User: The target is Tse2 ADP-ribosyltransferase toxin domain-containing protein.

Target sequence: MINNEDLYIYDVTMFTENLYRMGNATWPAFTEERAKSDVLITKINGVDVVMANGNGFSAFNYLTPIMKRPGKTIWRIKKHAQIPQGLKLVKDMRPGHEGHFMIAPERQMPLKKYLGLLEELGMDRVRVVKLSAVEVKNG

Starting minibinder: QTLRERFNELSPADQAEARRVVRDLVRQFKAAPGNPLPQQLAAFTYLSMRSVVQWIRDQRAAEAAQ

Computed backbone of the complex, before any changes:
């Protein structure tokens, strides 16, 4: 759980820099399973709701050492790509989390809606591209 | 309108649900790694209740508009 004072919330409609995320062969893995570990989810009157506490799917502005290991599939979210409306870019300001960003809900919303917005981004090959093995090695 | 006033406008069942949800969110907050300061816990609790109450009010308003 991240304190509000440890976050920088961008007032932008586009990603401010290239961001990198490990995913699967198809996309950057913005899956429900991953959301359960990355986003604050609660059930209200039978509906799964993501809370707007600044948590969100992680991405980094550099290739981390883990991303450079063999067998990893890395996706780039392009600088200047449109951020789906309803989401915000959040920078993690905690010491030791340099380069860590989160794609977070602007306000509480149904989990299915949050996942739908991330699917819109993650399946759009204009905004999001898979890195080749050479790009990962040399990056 | 204050959060107390908005909460009090909820039905007794919705008030109970809001309390249950916030209690669960607070439990998750306390179980996470780290040692939150008392003011961080108080702020989290307040913001959680504000968010949950607003969610319930919005859902009830949408139902009423149906």
């Amino acid at each position: 759980m991240i304190n509000n004072e440890d976050l920088y919330i961008y007032d932008v409609t586009m990603f401010t820099e290239n961001l990198y995320r490990m995913g699967n062969a198809t996309w950057p893995a913005f899956t429900e399973e991953r959301a359960k570990s990355d986003v604050l989810i609660t059930k209200i009157n039978g509906v799964d709701v993501v809370m707007a506490n600044g948590n969100g799917f992680s991405a980094f502005n550099y290739l981390t050492p883990i991303m450079k290991r063999p067998g990893k599939t890395i996706w780039r979210i392009k600088k200047h790509a449109q951020i789906p409306q309803g989401l915000k870019l959040v920078k993690d300001m905690r010491p030791g989390h340099e380069g860590h960003f989160m794609i977070a809900p602007e306000r509480q919303m149904p989990l299915k809606k949050y996942l739908g917005l991330l699917e819109e981004l993650g399946m759009d090959r204009v905004r999001v591209v898979k890195l080749s093995a050479v790009e990962v090695k040399n990056g | 309108q204050t959060l107390r006033e908005r909460f009090n406008e909820l039905s007794p069942a919705d008030q109970a649900e809001a309390r249950r949800v916030v209690r669960d969110l607070v439990r998750q907050f306390k179980a996470a790694p780290g040692n939150p300061l008392p003011q961080q816990l108080a702020a989290f609790t307040y913001l959680s209740m504000r968010s949950v109450v607003q969610w319930i009010r919005d859902q009830r308003a949408a139902e009423a508009a149906q």

Every structure and binding effect here is a computed estimate, presumably reasonable but not measured.

Would a candidate with the binder edit Leu25 to Tyr outcompete the starting design, our reference?

Model: No, it is predicted to lose badly. Leu25, on the binder's second helix, nestles against target Leu40, Thr42 and Met51, whereas the tyrosine candidate has no reliable placement. A larger ring with a polar tip probably suits this mostly greasy patch poorly.

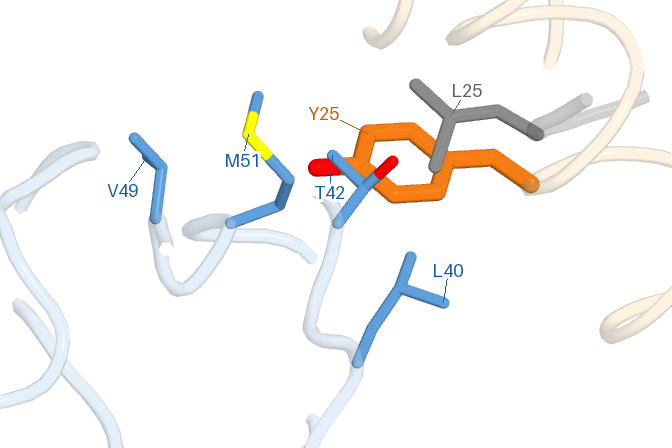
Leu25 to Tyr is shown with the old side chain gray, the new one orange, and target Leu40, Thr42, Val49 and Met51 blue. These views use one predicted model apiece and draw its polar contacts as dashes; the discussion ignores those that don't recur across predictions.

User: Would you expect Asp24 to Lys, Leu25 to Val and Arg60 to Met to loosen the binder's hold?

Model: Yes, the predicted hold loosens greatly. In the reference, Asp24 and Arg60 only graze target Thr42 and Asn45, respectively. The candidate's position is uncertain, perhaps because valine lacks leucine's reach, though the charge changes could also matter.

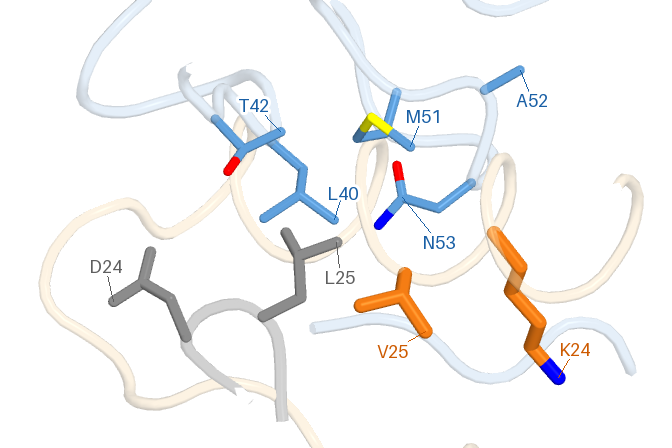
Leu25 to Val and Asp24 to Lys are overlaid on the reference pose near target Leu40, Thr42 and Met51.

User: If Ser51 to Ile were the only difference from the reference, would binding remain the same?

Model: No, predicted binding decreases. This third-helix position keeps its backbone hydrogen bond to target Gln108, and isoleucine adds packing against target Met51, Ala52, Asn53 and Gln108. The contacts do not explain the decline.

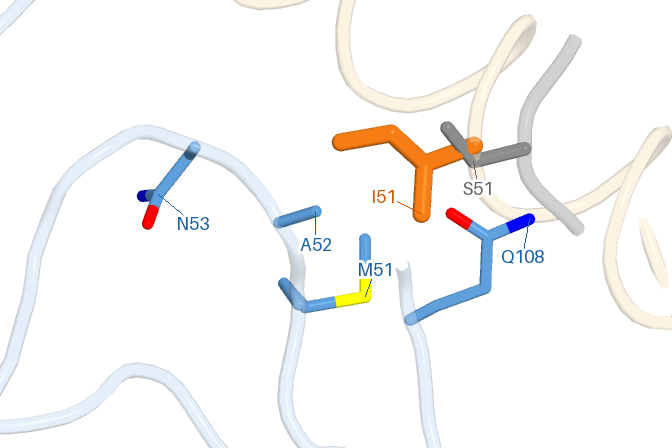
Ser51 to Ile appears beside target Met51, Ala52, Asn53 and Gln108.

User: Are binder edits Val21 to Met, Phe44 to Leu and Arg60 to Ile together enhancing, neutral or detrimental for affinity?

Model: Strongly detrimental, by prediction. In the reference, Val21 meets target Thr42 and Ile44, and Phe44 covers target Met1 and Leu40. The candidate finds no convincing fit, possibly through crowding by methionine or loss of the aromatic ring.

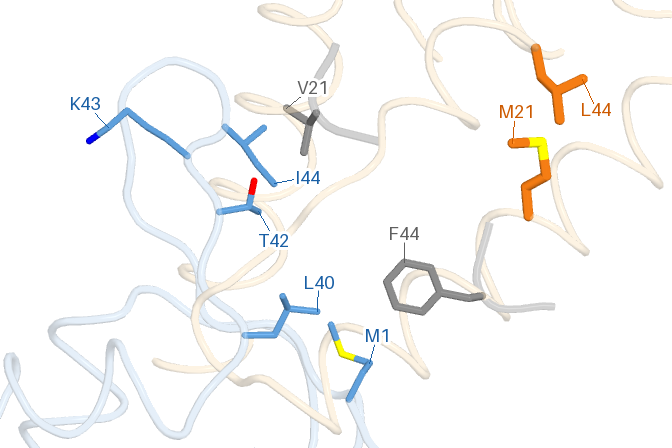
Phe44 to Leu and Val21 to Met are overlaid on the reference pose near target Met1, Leu40, Thr42 and Ile44.

User: Would a candidate with Arg20 to Tyr, Leu25 to Phe and Ser51 to Leu outcompete the reference?

Model: No, it is expected to lose by a wide margin, and no dependable complex emerges. Binder Arg20 normally hydrogen bonds to the backbone of target Lys43. Tyrosine may not reproduce that bond, but the added bulk at the other two positions is also suspect.

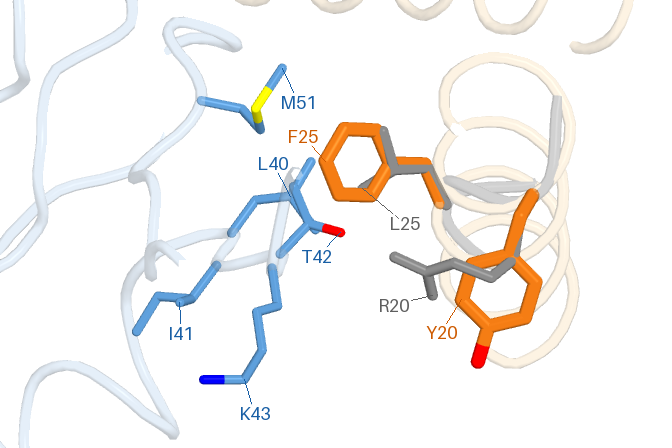
Leu25 to Phe and Arg20 to Tyr are overlaid on the reference pose near target Leu40, Lys43 and Met51.

User: Would you expect Trp55 to Ala to loosen the binder's hold?

Model: No, the predicted hold tightens, and this candidate becomes the reference. The tryptophan, on the third helix, spreads over target Ile44, Val49, Gln108, Met109 and Pro110, while alanine hardly reaches that surface. However, binder Gln54 now rests against target Gln108, and binder Gln59 hydrogen bonds to target Asn45 and the Ile44 backbone. Binder Leu25 and Phe44 give up some packing. The large ring may have been keeping its neighbors from their partners.

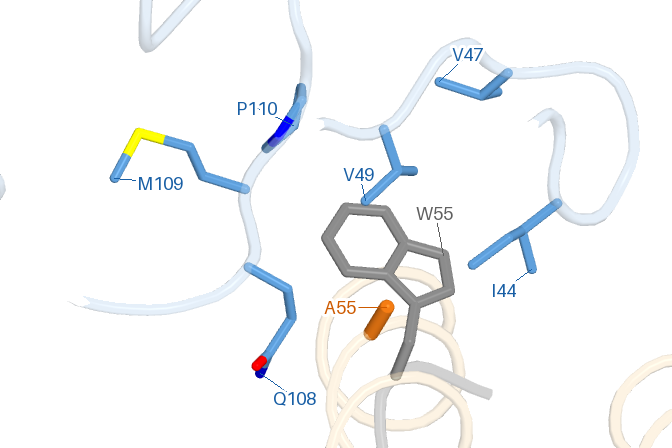
Trp55 to Ala appears beside target Ile44, Val49, Gln108, Met109 and Pro110.

User: If Leu25 to Met, Phe44 to Ile and Ile56 to Trp were the only differences from this reference, would binding remain the same?

Model: No, modelled binding falls sharply, and the binder docks differently. Its positions 25 and 56 still touch target Leu40 and Ile44, respectively, but its position 44 moves from target Met1 to Asn53. Staying hydrophobic is apparently insufficient when the shapes change.

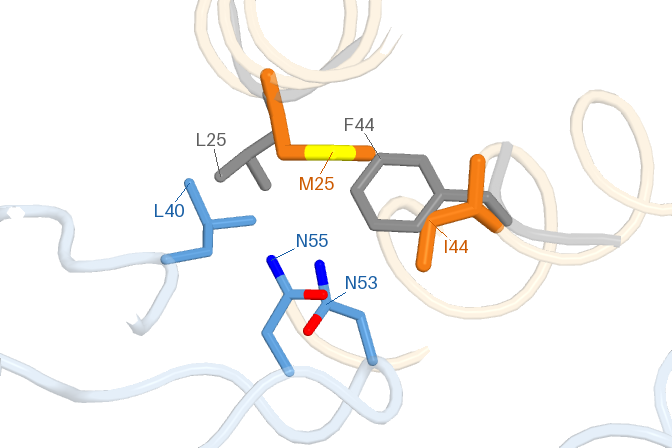
Leu25 to Met and Phe44 to Ile appear near target Leu40, Asn53 and Asn55, with the reference overlaid on the candidate's pose.

User: How would you classify the binder edit Glu17 to Val: enhancing, neutral or detrimental?

Model: Severely detrimental to predicted affinity. Glu17, on the second helix, lies against target Asn45 and hydrogen bonds to its backbone. Valine is short and nonpolar, and makes no lasting contact. Bonds from binder Asp14 to target Asn45 and from binder Arg20 to target Lys43 also vanish, suggesting that glutamate steadies this whole polar stretch.

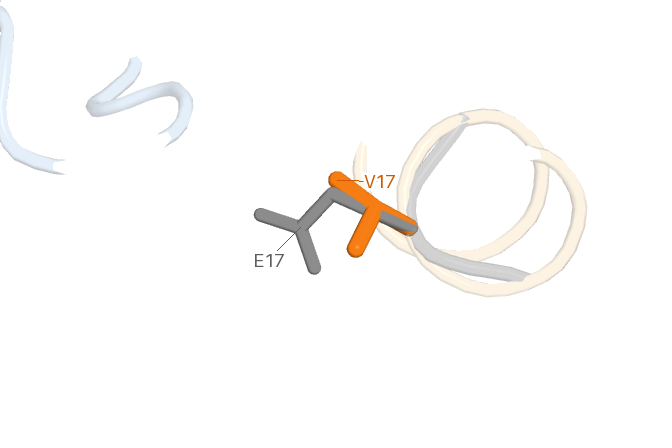
Glu17 to Val is shown with the reference overlaid on the candidate's pose and no target residue near enough to draw.

User: Would a candidate with Leu25 to Phe, Ser51 to Ala and Ala55 to Ile outcompete the reference?

Model: No, it is predicted to lose. Phenylalanine trades target Leu40 for Thr42, Met51 and Gln108, the new alanine meets target Gln108, and isoleucine reaches much of the surface tryptophan once covered. The binder shifts, parting its Val21 from target Thr42 and its Gln54 from target Gln108. Extra bulk may be displacing the helices.

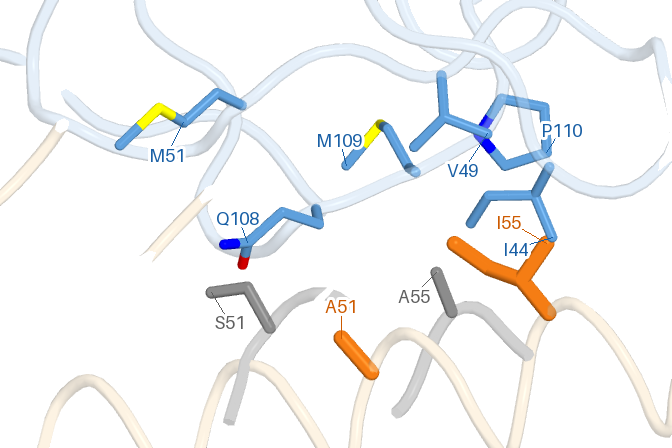
Ala55 to Ile and Ser51 to Ala appear beside target Ile44, Val49, Met51 and Gln108.

User: Would you expect Arg6 to Gln, Phe29 to Arg and Gln40 to Asn to loosen the binder's hold?

Model: Yes, the computed hold loosens, and the binder shifts. Its position 6 has no stable contact either way. Arginine loses phenylalanine's packing against target Met1, and the shorter asparagine loses glutamine's hydrogen bond to target Glu5. Either loss could contribute.

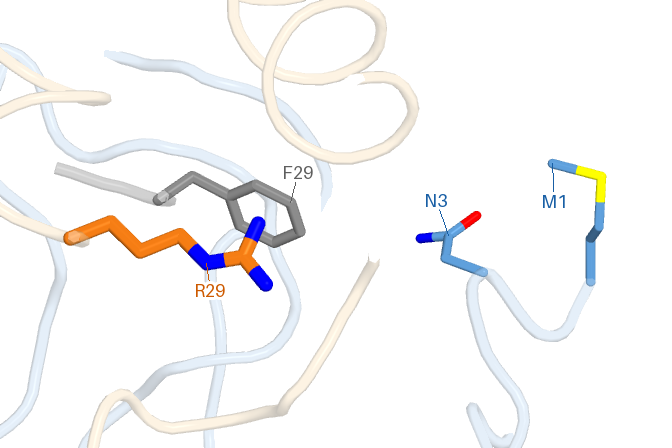
Phe29 to Arg appears beside target Met1 and Asn3.

User: With only Gln40 to Glu, Gln59 to Trp and Arg60 to Gln changed in the reference, would binding remain the same?

Model: No, predicted binding drops steeply, leaving no trustworthy arrangement. Glutamate puts a negative charge where glutamine bonds to the acidic target Glu5, inviting repulsion. Tryptophan also removes the amide that bonds to target Ile44 and Asn45. Both are plausible causes, but neither is isolated.

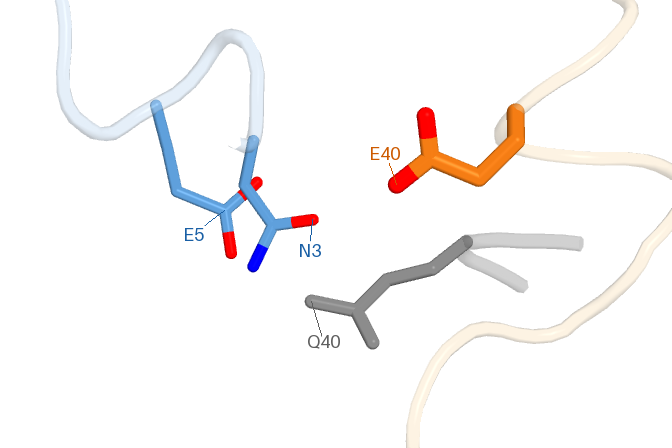
Gln40 to Glu is overlaid on the reference pose near target Asn3 and Glu5.

User: Are binder edits Val21 to Ala, Ala32 to Asn and Gln40 to Asn together enhancing, neutral or detrimental?

Model: Enhancing for predicted affinity, so all three enter the reference. Alanine only brushes target Thr42 and Ile44, where valine sits firmly. The binder shifts, its Asp24 bonds to target Thr42, and its Leu25 regains target Thr42 and Met51. Neither new asparagine holds a contact, and the bond to target Glu5 goes, as do links from binder Asp14 to target Asn45 and binder Phe44 to target Met1. The smaller Ala21 may let the second helix seat better, though it is never tried alone.

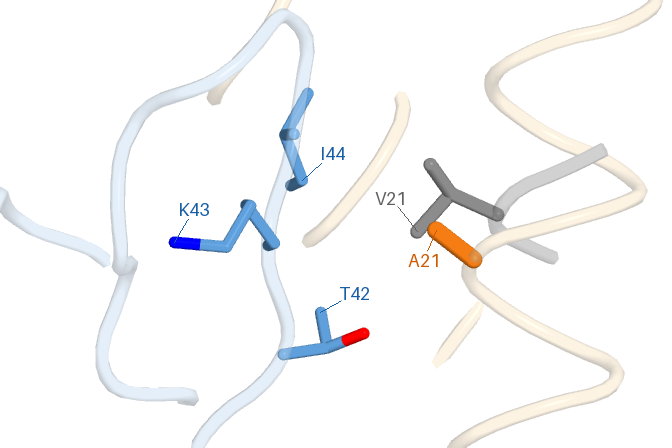
Val21 to Ala appears beside target Thr42, Lys43 and Ile44.

User: Would the Leu37 to Ser candidate outcompete this reference?

Model: No, it is expected to lose. Leu37, in a binder loop, lies against target Asp6, Leu7, Asn55, Arg94 and Met102, with backbone hydrogen bonds to target Asn53 and Asn55. Serine merely skims target Asn4 and Asn53, and binder Asn35 and Gln39 lose contacts too. Leucine's nonpolar bulk probably anchors the loop in this pose.

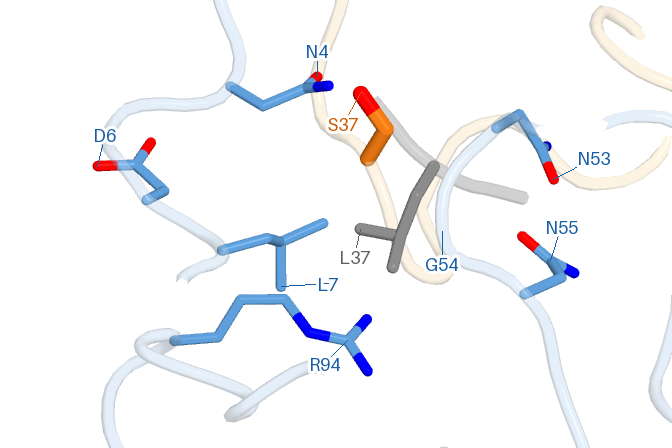
Leu37 to Ser appears beside target Asp6, Leu7, Asn53, Asn55 and Arg94.

User: Would you expect Asn32 to Ala, Asn40 to Gln and Ser51 to Gln to loosen the binder's hold?

Model: No, the modelled hold tightens, making this the reference. The first two edits restore starting residues, and binder Gln40 again bonds to target Glu5. Where serine rests only against target Gln108, Gln51 also reaches target Met51 and Ala52 and hydrogen bonds to the latter's backbone, which an isoleucine side chain cannot do. Binder Phe29 regains target Met1, while the binder's loop sheds some contacts. Either glutamine could account for the gain.

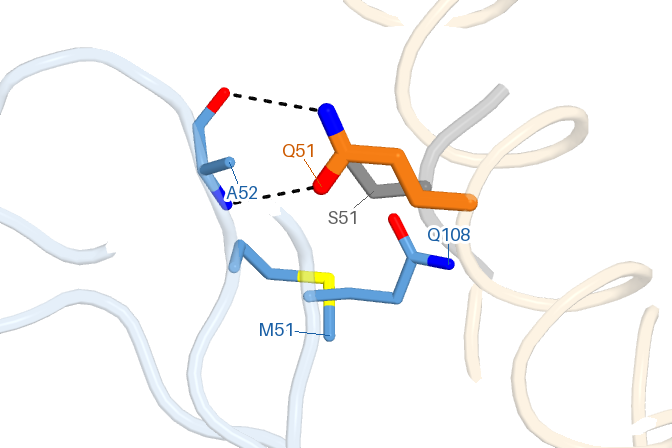
Ser51 to Gln appears beside target Met51, Ala52 and Gln108.

User: If Gln28 to Phe, Gln51 to Leu and Ile56 to Leu were the only differences from the reference, would binding remain the same?

Model: No, computed binding decreases greatly, with no credible docking. Binder Gln28 and Gln51 bond to the target backbone at Ile41 and Ala52, respectively, and their nonpolar replacements cannot. That may explain the loss, although leucine could also fit target Ile44 less well than binder Ile56 does.

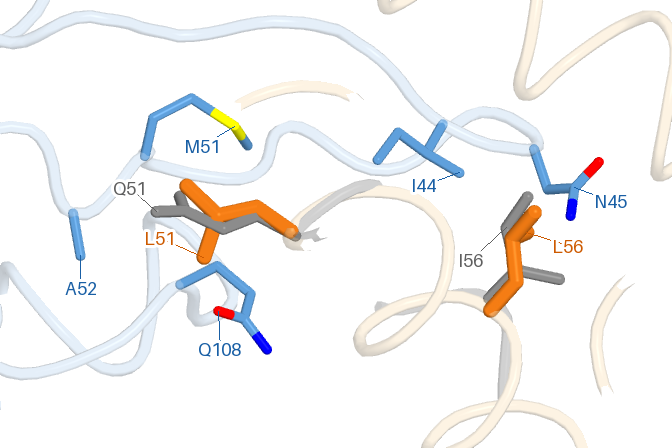
Gln51 to Leu and Ile56 to Leu are overlaid on the reference pose near target Ile44, Met51, Ala52 and Gln108.

User: How would you classify binder edits Glu17 to Asn, Leu25 to Arg and Asp58 to Glu: enhancing, neutral or detrimental?

Model: Highly detrimental, by prediction, and the binder's placement is unresolved. Its Asp58 scarcely meets target Gln108, so the other edits are likelier causes. Asparagine may fall short of target Asn45, and arginine brings charge to the greasy patch around target Leu40 and Met51.

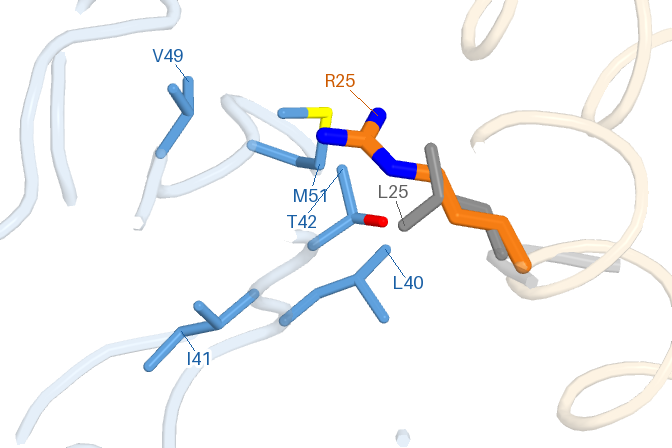
Leu25 to Arg is overlaid on the reference pose near target Leu40, Thr42 and Met51.

User: Which candidate is best overall, and what does this target want from a binder?

Model: The best carries Val21 to Ala, Ser51 to Gln and Trp55 to Ala. It is predicted to bind far better than the start, with a confidently modelled interface.

Its sequence: QTLRERFNELSPADQAEARRAVRDLVRQFKAAPGNPLPQQLAAFTYLSMRQVVQAIRDQRAAEAAQ

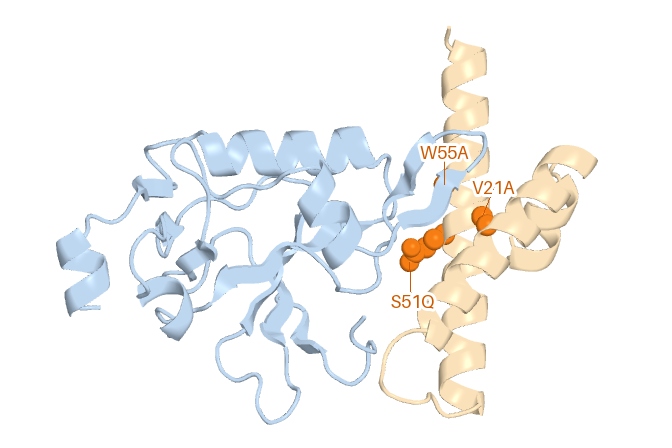
The whole complex shows the target pale blue, the binder pale orange and the side chains that differ from the start as orange spheres.

The predictions favor a closely fitted hydrophobic center: binder Leu25 against target Leu40, Thr42 and Met51, binder Phe29 and Phe44 against target Met1, and binder Val52 and Ile56 against target Ile44. They favor a small alanine at binder position 55 and, less certainly, at 21. Binder Leu37 fares better than serine, though it is not among the final contacts.

Around that center, they favor polar side chains, many bonding to the target's backbone. Binder Glu17, Arg20, Gln28, Gln51 and Gln59 reach it at Asn45, Lys43, Ile41, Ala52 and Ile44, respectively. Binder Asp14, Asp24 and Gln40 add bonds to target Asn45, Thr42 and Glu5.

In the binder, the predictions argue against valine at 17, isoleucine at 51 and bulk at 55. Every candidate replacing Leu25 also fares worse, although only tyrosine is tried alone. On this target, extra contact from one side chain appears to matter less than whether its neighbors can still reach their partners.